# Mutating a minibinder against a cupin protein

The surface this binder covers is mostly loop, with a few strand residues alongside. It offers the rings of histidines and prolines, exposed backbone, and a scattering of acidic and basic side chains. It belongs to a cupin domain-containing protein, and the sequence here may be just one domain of it.

Target sequence: MPEITAIDDLTETPHAEVFTQREPRAVRLELDAGDEVPPHTHPGANVVLHLLDGRLDLSLDGETYELAPGDVARFSGEREISPQAVEASTALVVFAPAE

The binder is a 91-residue miniprotein that meets this surface mainly through its strands and its third helix.

Starting binder: GKEIVKNIRKILKKYPDAKIFYSNGEGQLILSTKSGRLQLDDDKSEEKGPTFRATIKDEEVIEIFKELYEVLKKENITFKEFKKLLKEAKQ

Computed backbone of the complex, before any changes:
Amino acid sequence: MPEITAIDDLTETPHAEVFTQREPRAVRLELDAGDEVPPHTHPGANVVLHLLDGRLDLSLDGETYELAPGDVARFSGEREISPQAVEASTALVVFAPAE
Amino acid sequence: GKEIVKNIRKILKKYPDAKIFYSNGEGQLILSTKSGRLQLDDDKSEEKGPTFRATIKDEEVIEIFKELYEVLKKENITFKEFKKLLKEAKQ
């Protein structure tokens, strides 16, 4: 049976694990307007971030990229990531092992 | 509590512009400054405890950071509670 999660039913913030299985690992990121996660890394992973709602400034190694709902970003977890919520934002983040 | 605010204030005394973040769901504590970063993550993939990463070499701050992490976990502090404590530490 597949594991199916309604993203909106998750209660943990800013990070909620989407599945009990850790491969692939998926996290819902929910930030209030003005909140951020400071620069950090995810060594050994490639990261996919899908902005579902809101407005997010995504900093990668100090370079900032604006995301709107529907945008999907893919980047190496070796980069320093810092998501910054311009508006209250919800994103799905998926981690894939890097070679 | 008061122990958490005290540890945050010690960090801020040395790094006044530090950004400090705690996510209880991931067991993640981040200290980010212009001169570097400290990071603890409890990914729970193994029984070896949280992974520590640092580009800051200030041993005193590293020790305070690790103590802060242990207190936050022991007291089951949530993200929203941590934001309030951080605000209190800044006055």
């Amino acid at each position: 049976m597949p594991e199916i999660t309604a993203i909106d039913d998750l209660t943990e913030t800013p990070h909620a694990e989407v599945f009990t299985q850790r491969e692939p690992r998926a996290v819902r990121l929910e930030l209030d307007a003005g909140d951020e996660v400071p620069p950090h890394t995810h060594p050994g992973a490639n990261v996919v971030l899908h902005l579902l709602d809101g407005r997010l400034d995504l900093s990668l190694d100090g370079e900032t990229y604006e995301l709107a709902p529907g945008d999907v970003a893919r980047f190496s977890g070796e980069r320093e990531i810092s998501p910054q919520a311009v508006e209250a934002s919800t994103a799905l983040v998926v981690f894939a092992p890097a070679e | 509590g008061k122990e958490i605010v005290k540890n945050i204030r010690k960090i801020l005394k040395k790094y006044p512009d530090a950004k400090i973040f705690y996510s209880n769901g991931e067991g993640q504590l981040i200290l980010s400054t212009k001169s570097g970063r400290l990071q603890l993550d409890d990914d729970k993939s193994e029984e070896k405890g949280p992974t520590f990463r640092a580009t800051i070499k200030d041993e005193e701050v590293i020790e305070i950071f690790k103590e802060l992490y242990e207190v936050l976990k022991k007291e089951n502090i949530t993200f929203k509670e941590f934001k309030k404590l951080l605000k209190e530490a800044k006055q």

All structures and effects below are computed predictions, and none has been confirmed by experiment. Each trial mutates the best design so far, called the template, and is compared with it. A variant becomes the template only if it improves on it. Mutations always refer to the binder.

## Trial 1: K80Q

Lys80, on the binder's third helix, has no steady contact with the target. With glutamine there, predicted affinity falls, and the variant has no reliable pose. The contacts do not explain the drop.

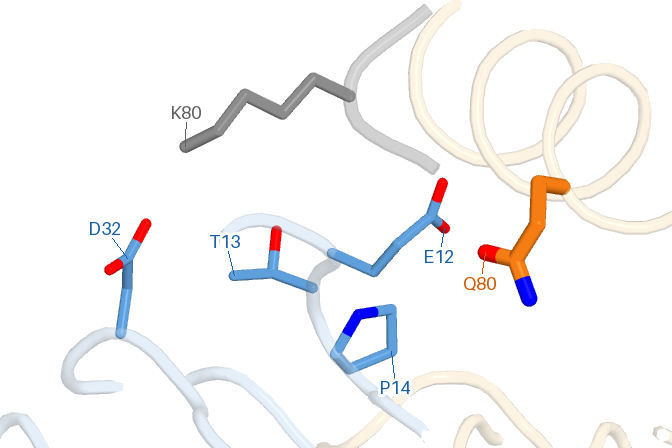
K80Q laid onto the earlier design's pose near target Glu12, Thr13, Pro14 and Asp32, with the old side chain gray, the new one orange and target residues blue. Dashes in these pictures mark polar contacts in a single prediction; the text counts only contacts that most of the models share.

## Trial 2: R37A

On the binder's third strand, Arg37 lies against target His40 and forms a salt bridge with target Glu80. Cutting it back to alanine makes predicted affinity fall sharply, and the complex becomes uncertain. A methyl group offers neither reach nor positive charge, and both probably matter here.

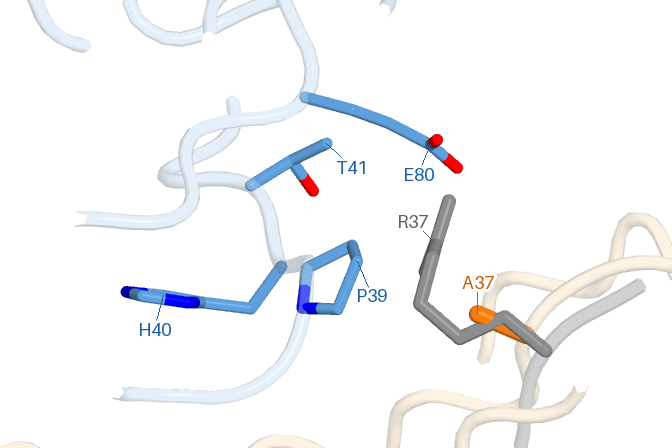
R37A beside target Pro39, His40, Thr41 and Glu80.

## Trial 3: S23Y/R37Y

Two binder positions become tyrosine. Ser23, on the first strand, touches target Pro14 and hydrogen-bonds to His15, while Arg37 pairs with target Glu80.

Predicted affinity falls, with no trustworthy pose to inspect. A large ring may crowd the serine's site, and a neutral one cannot replace the arginine's salt bridge, but either mutation could be responsible.

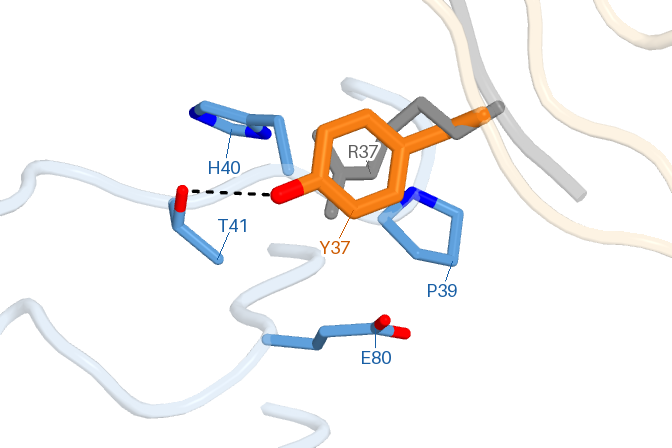
The R37Y half of the pair, with target Pro39, His40, Thr41 and Glu80.

## Trial 4: K19L/S23P

Both mutations lie on the binder's first strand. Lys19 rests on target Pro38 and makes a salt bridge with Glu36, and Ser23 hydrogen-bonds to target His15.

The result is a steep fall in predicted affinity and an unsettled pose. Leucine removes a charge, while proline removes a hydroxyl and tends to disrupt strands. Their shares of the loss cannot be separated.

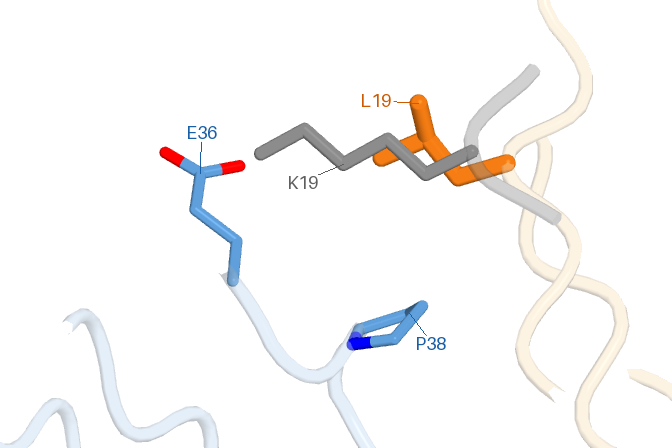
The K19L half of the pair, with target Glu36 and Pro38.

## Trial 5: F79L

Phe79 reaches from the binder's third helix to sit against target Pro14. Leucine keeps the position hydrophobic, yet predicted affinity falls a long way and the binder cannot be placed with confidence. Aromatic faces stack well on proline rings, which may be what leucine fails to supply.

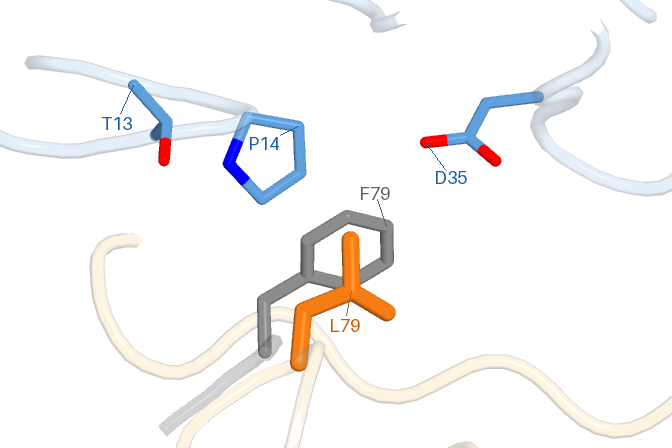
F79L near target Thr13, Pro14 and Asp35.

## Trial 6: F79I

Isoleucine now replaces the same phenylalanine over target Pro14. Again the fall in predicted affinity is large and the pose doubtful. Isoleucine branches close to the backbone and suits helices less well than leucine, but their common lack of a ring is the simpler explanation.

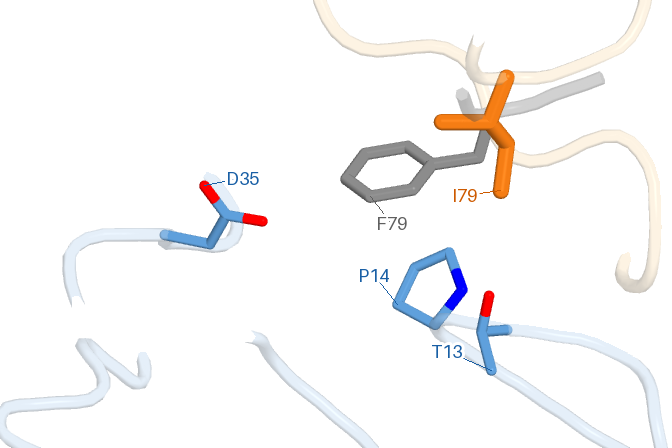
F79I near target Thr13, Pro14 and Asp35.

## Trial 7: Q39T

Gln39, on the binder's third strand, leans on target His40 and hydrogen-bonds to the backbone of Thr41. With threonine, predicted affinity falls and no dependable pose emerges. Threonine is polar and comfortable in strands, but is probably too short to reach that backbone.

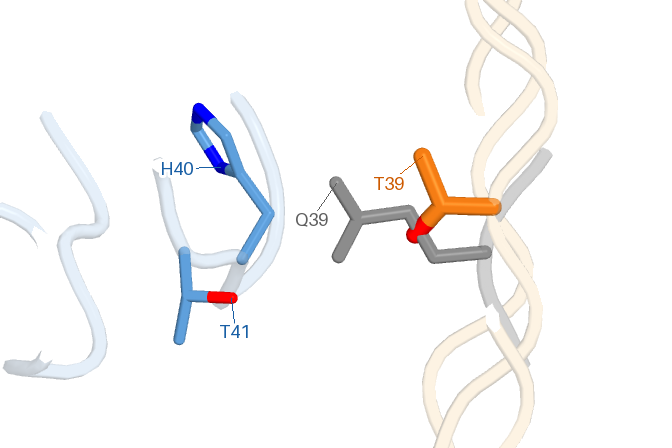
Q39T with target His40 and Thr41.

## Trial 8: S45G

Ser45 sits in a binder loop and makes no lasting target contact. Changing it to glycine makes predicted affinity rise, and this variant becomes the template.

Gly45 only grazes target Arg22, but its neighbors gain contacts. Binder Asp41 forms a salt bridge with target Arg25, and binder Asp42 makes a backbone hydrogen bond with target Arg22. Glycine's freedom may let this acidic stretch settle against the arginines.

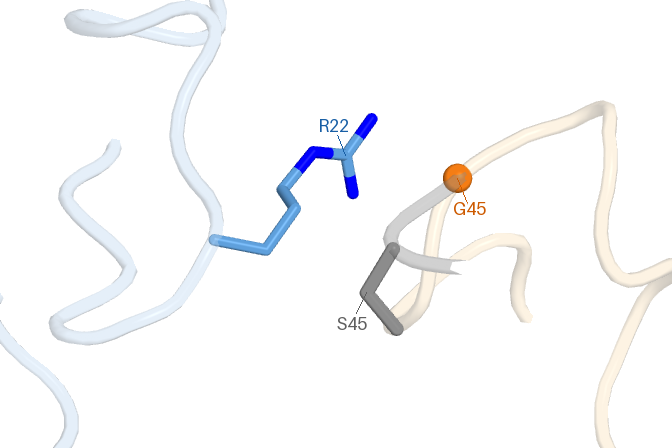
S45G near target Arg22, with the old binder laid onto the new pose.

## Trial 9: D41E

Asp41, on the binder's third strand, now pairs with target Arg25. Glutamate keeps the charge and adds a methylene, and predicted affinity falls. The salt bridge survives, but binder Asp42 loses its backbone hydrogen bond with target Arg22. The longer side chain may fit the spacing less well.

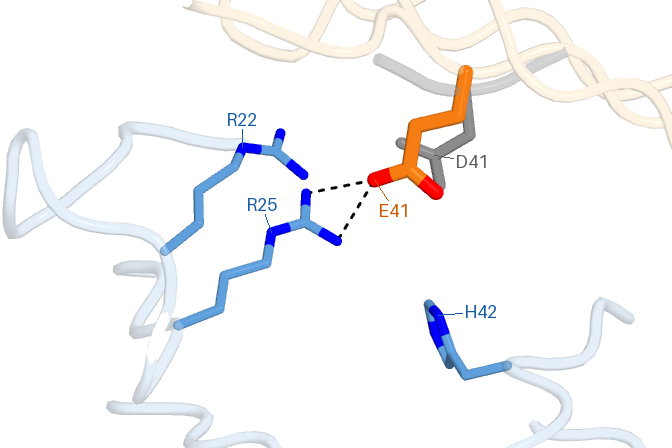
D41E among target Arg22, Arg25 and His42.

## Trial 10: S32N

From the binder's second strand, Ser32 just brushes target Pro38 and Pro39. Asparagine here brings a fall in predicted affinity.

The new amide hydrogen-bonds to the backbone of target Pro39, and binder Glu26 is no longer close to the like-charged target Glu17. Both changes look helpful, so the contacts leave this result unexplained.

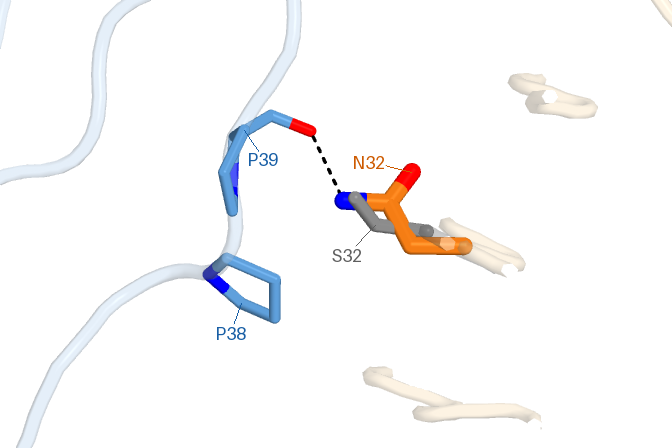
S32N beside target Pro38 and Pro39.

## Trial 11: E26A

Glu26, in a binder loop, has mixed surroundings. It lies against target His15 and forms a salt bridge with Arg25, but it also sits near the negative charge of target Glu17. When it becomes alanine, predicted affinity rises sharply, and E26A joins S45G in the template.

Ala26 keeps the contact with His15 and gives up both charge interactions. Relief from repulsion probably outweighs the lost salt bridge, especially as target Arg25 still has binder Asp41 for a partner.

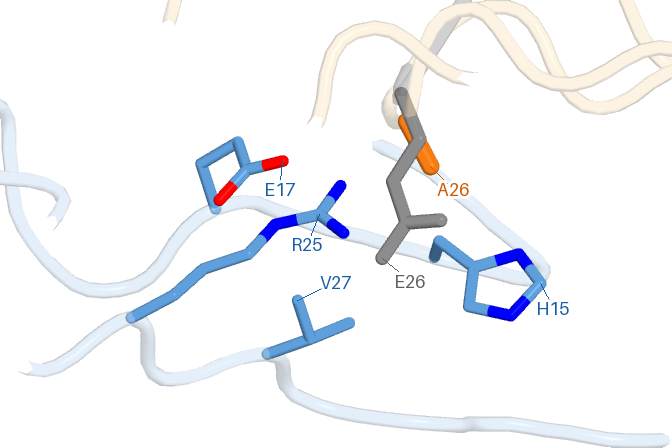
E26A with target His15, Glu17, Arg25 and Val27.

## Trial 12: D41E

The Asp41 that pairs with target Arg25 is lengthened again, this time with Ala26 in the binder. Predicted affinity falls here too. The salt bridge persists and no other contact is lost, so the cause is not visible, though both templates seem to prefer the shorter acid.

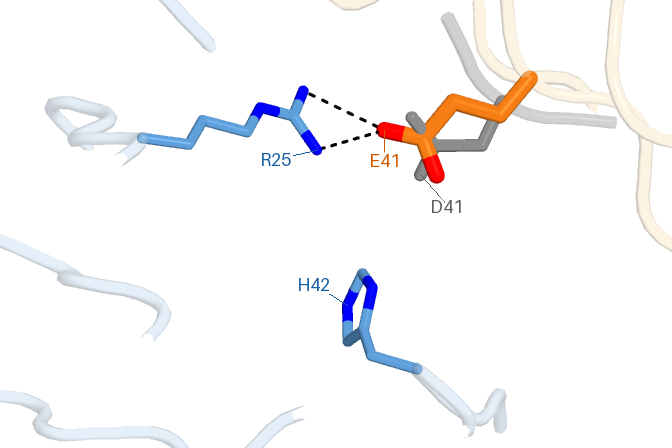
D41E on the Ala26 template, with target Arg25 and His42.

## Trial 13: D43Q

Asp43, in the binder's acidic loop, only skims target Arg22 and Arg25. Swapping it for neutral glutamine makes predicted affinity fall.

Gln43 has no steady target contact, and binder Asp41 and Asp42 lose their bonds to Arg25 and Arg22. The negative charge may help hold the whole stretch near the arginines, despite making little direct contact.

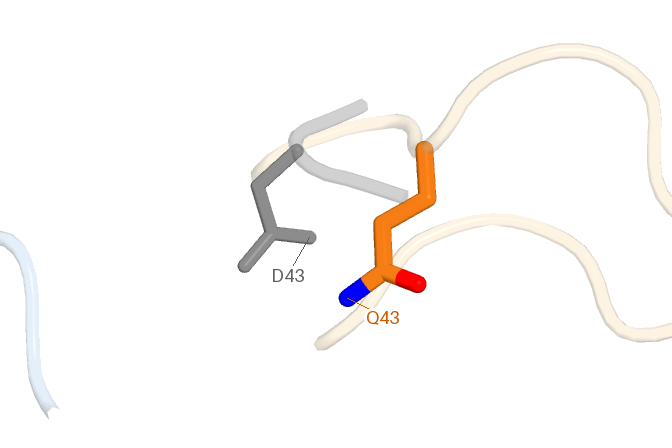
D43Q with the old binder laid onto the new pose and no target residue close enough to draw.

## Trial 14: S35E

Ser35 lies in a binder loop with no regular target contact. Glutamate leaves predicted affinity essentially unchanged, so serine stays. The new side chain finds no partner either, which probably makes its charge unimportant.

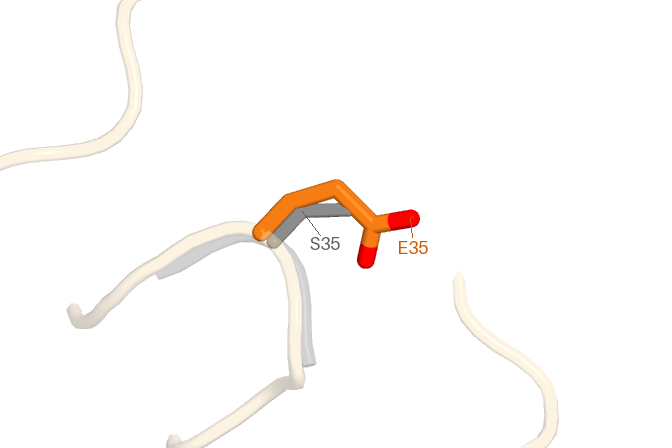
S35E, with no target residue near enough to be shown.

## Trial 15: E67K

Glu67, on the binder's second helix, does not engage the target. Reversing its charge with lysine keeps predicted affinity about level, and the mutation is not kept. Lys67 also stays clear of the interface.

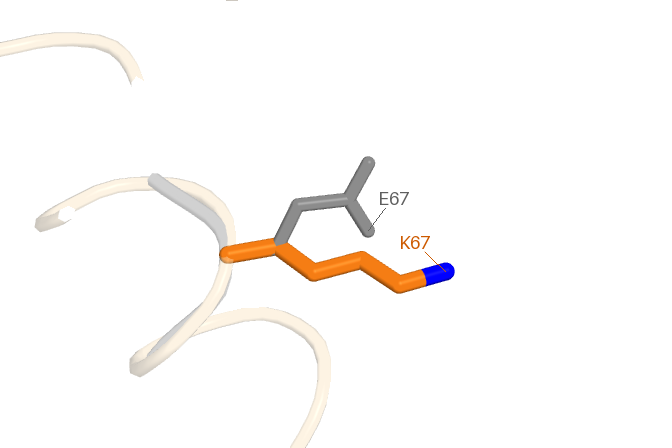
E67K, with no target residue within drawing range.

## Trial 16: Q28W/D43E

Gln28, on the binder's second strand, makes only glancing contact with target His15, Val37, His40 and His42. Binder Asp43 lightly touches target Arg22 and Arg25. With tryptophan and glutamate in their places, predicted affinity rises, and both enter the template.

Trp28 packs against target His15, His40 and His42, while Glu43 keeps the negative charge and the light touch. Binder Ala26 gains a backbone hydrogen bond with target Arg25, and binder Ser32 bonds to the backbone of target Pro39. Binder Ser23 slips off target Pro14. A broad indole among histidines is a plausible source of the gain, but neither mutation is tested alone.

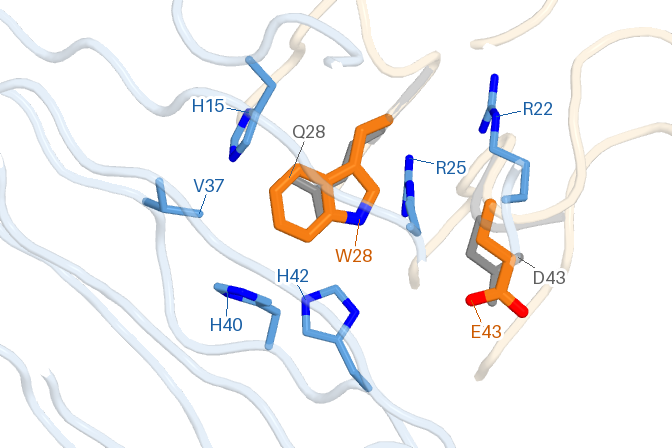
Q28W/D43E with target His15, Arg22, Arg25, Val37, His40 and His42.

## Trial 17: F79V

In this template, binder Phe79 covers both Pro14 and Asp35 of the target. With valine, predicted affinity falls.

Val79 still touches Pro14 but no longer Asp35. Binder Ser23 regains target Pro14 and binder Gln39 gains a hydrogen bond to target Thr41, without making up the difference. As with leucine and isoleucine, a smaller aliphatic group seems a poor substitute for the ring.

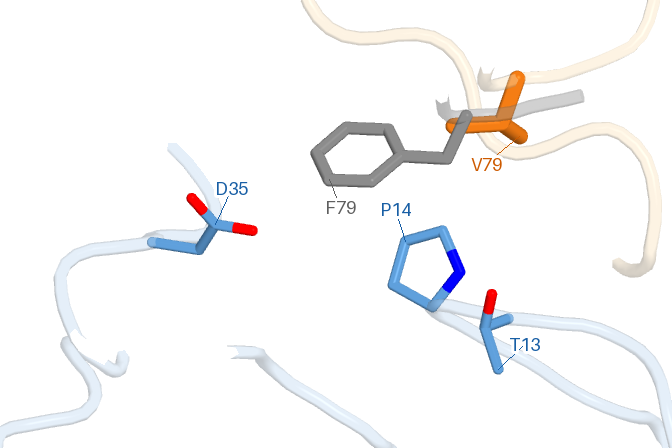
F79V near target Thr13, Pro14 and Asp35.

## Trial 18: K19D/R37Q

Binder Lys19 and Arg37 form salt bridges with target Glu36 and Glu80, respectively. One becomes acidic and the other neutral, and predicted affinity falls.

Asp19 still rests on target Pro38 but now puts a negative charge beside Glu36. Gln37 keeps only a hydrogen bond to Glu80, and binder Glu43 settles against target Arg25. The lost charge pairing probably explains the decline, though it cannot be assigned to one site.

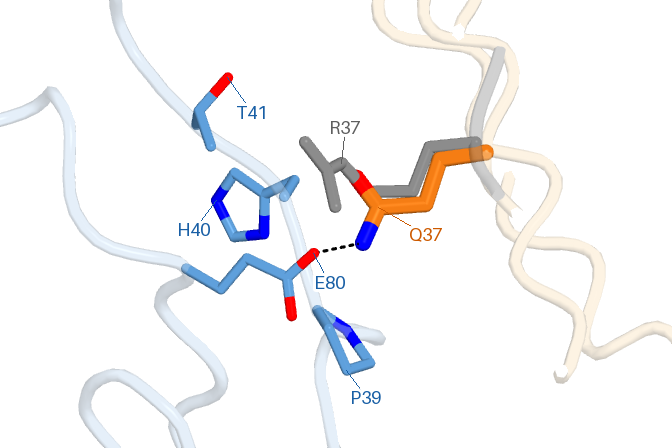
The R37Q half of the pair, with target Pro39, His40, Thr41 and Glu80.

## What this target wants

The best design carries E26A/Q28W/D43E/S45G. Its predicted affinity is far above that of the starting binder, and its interface is modelled with confidence.

Final binder: GKEIVKNIRKILKKYPDAKIFYSNGAGWLILSTKSGRLQLDDEKGEEKGPTFRATIKDEEVIEIFKELYEVLKKENITFKEFKKLLKEAKQ

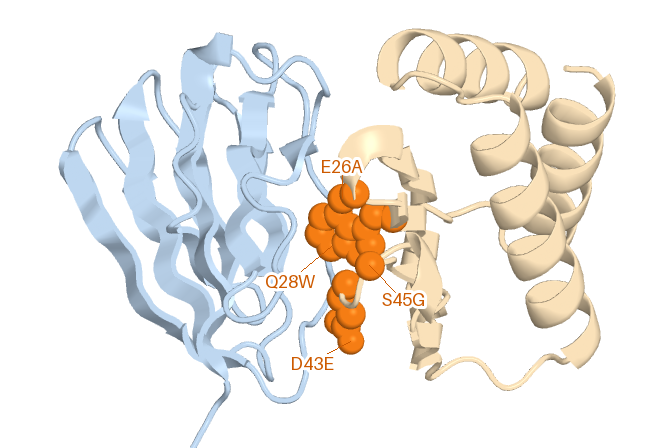
The final complex, with the target pale blue, the binder pale orange and the side chains that differ from the start as orange spheres.

The predictions favor aromatic rings against the target's prolines and histidines. Binder Phe79 covers target Pro14, and every aliphatic replacement tried fares worse. Binder Trp28 lies among target His15, His40 and His42, although its benefit is seen only together with Glu43. Binder Phe21, Ile30 and Arg53 add packing but are untested.

They also favor matched charges. Binder Arg37 pairs with target Glu80 and has the clearest support, while Lys19 and the untested Lys83 meet target Glu36 and Asp35. Facing target Arg22 and Arg25, the binder does best with a short aspartate at 41, an acid at 43 and a flexible glycine at 45.

Elsewhere, the favored binder has a long polar glutamine at 39 to reach the backbone of target Thr41, serines at 23 and 32, and a small neutral residue at 26. The predictions argue against an acid next to target Glu17, against shrinking Phe79 or Arg37, and against assuming that an extra hydrogen bond or salt bridge always helps.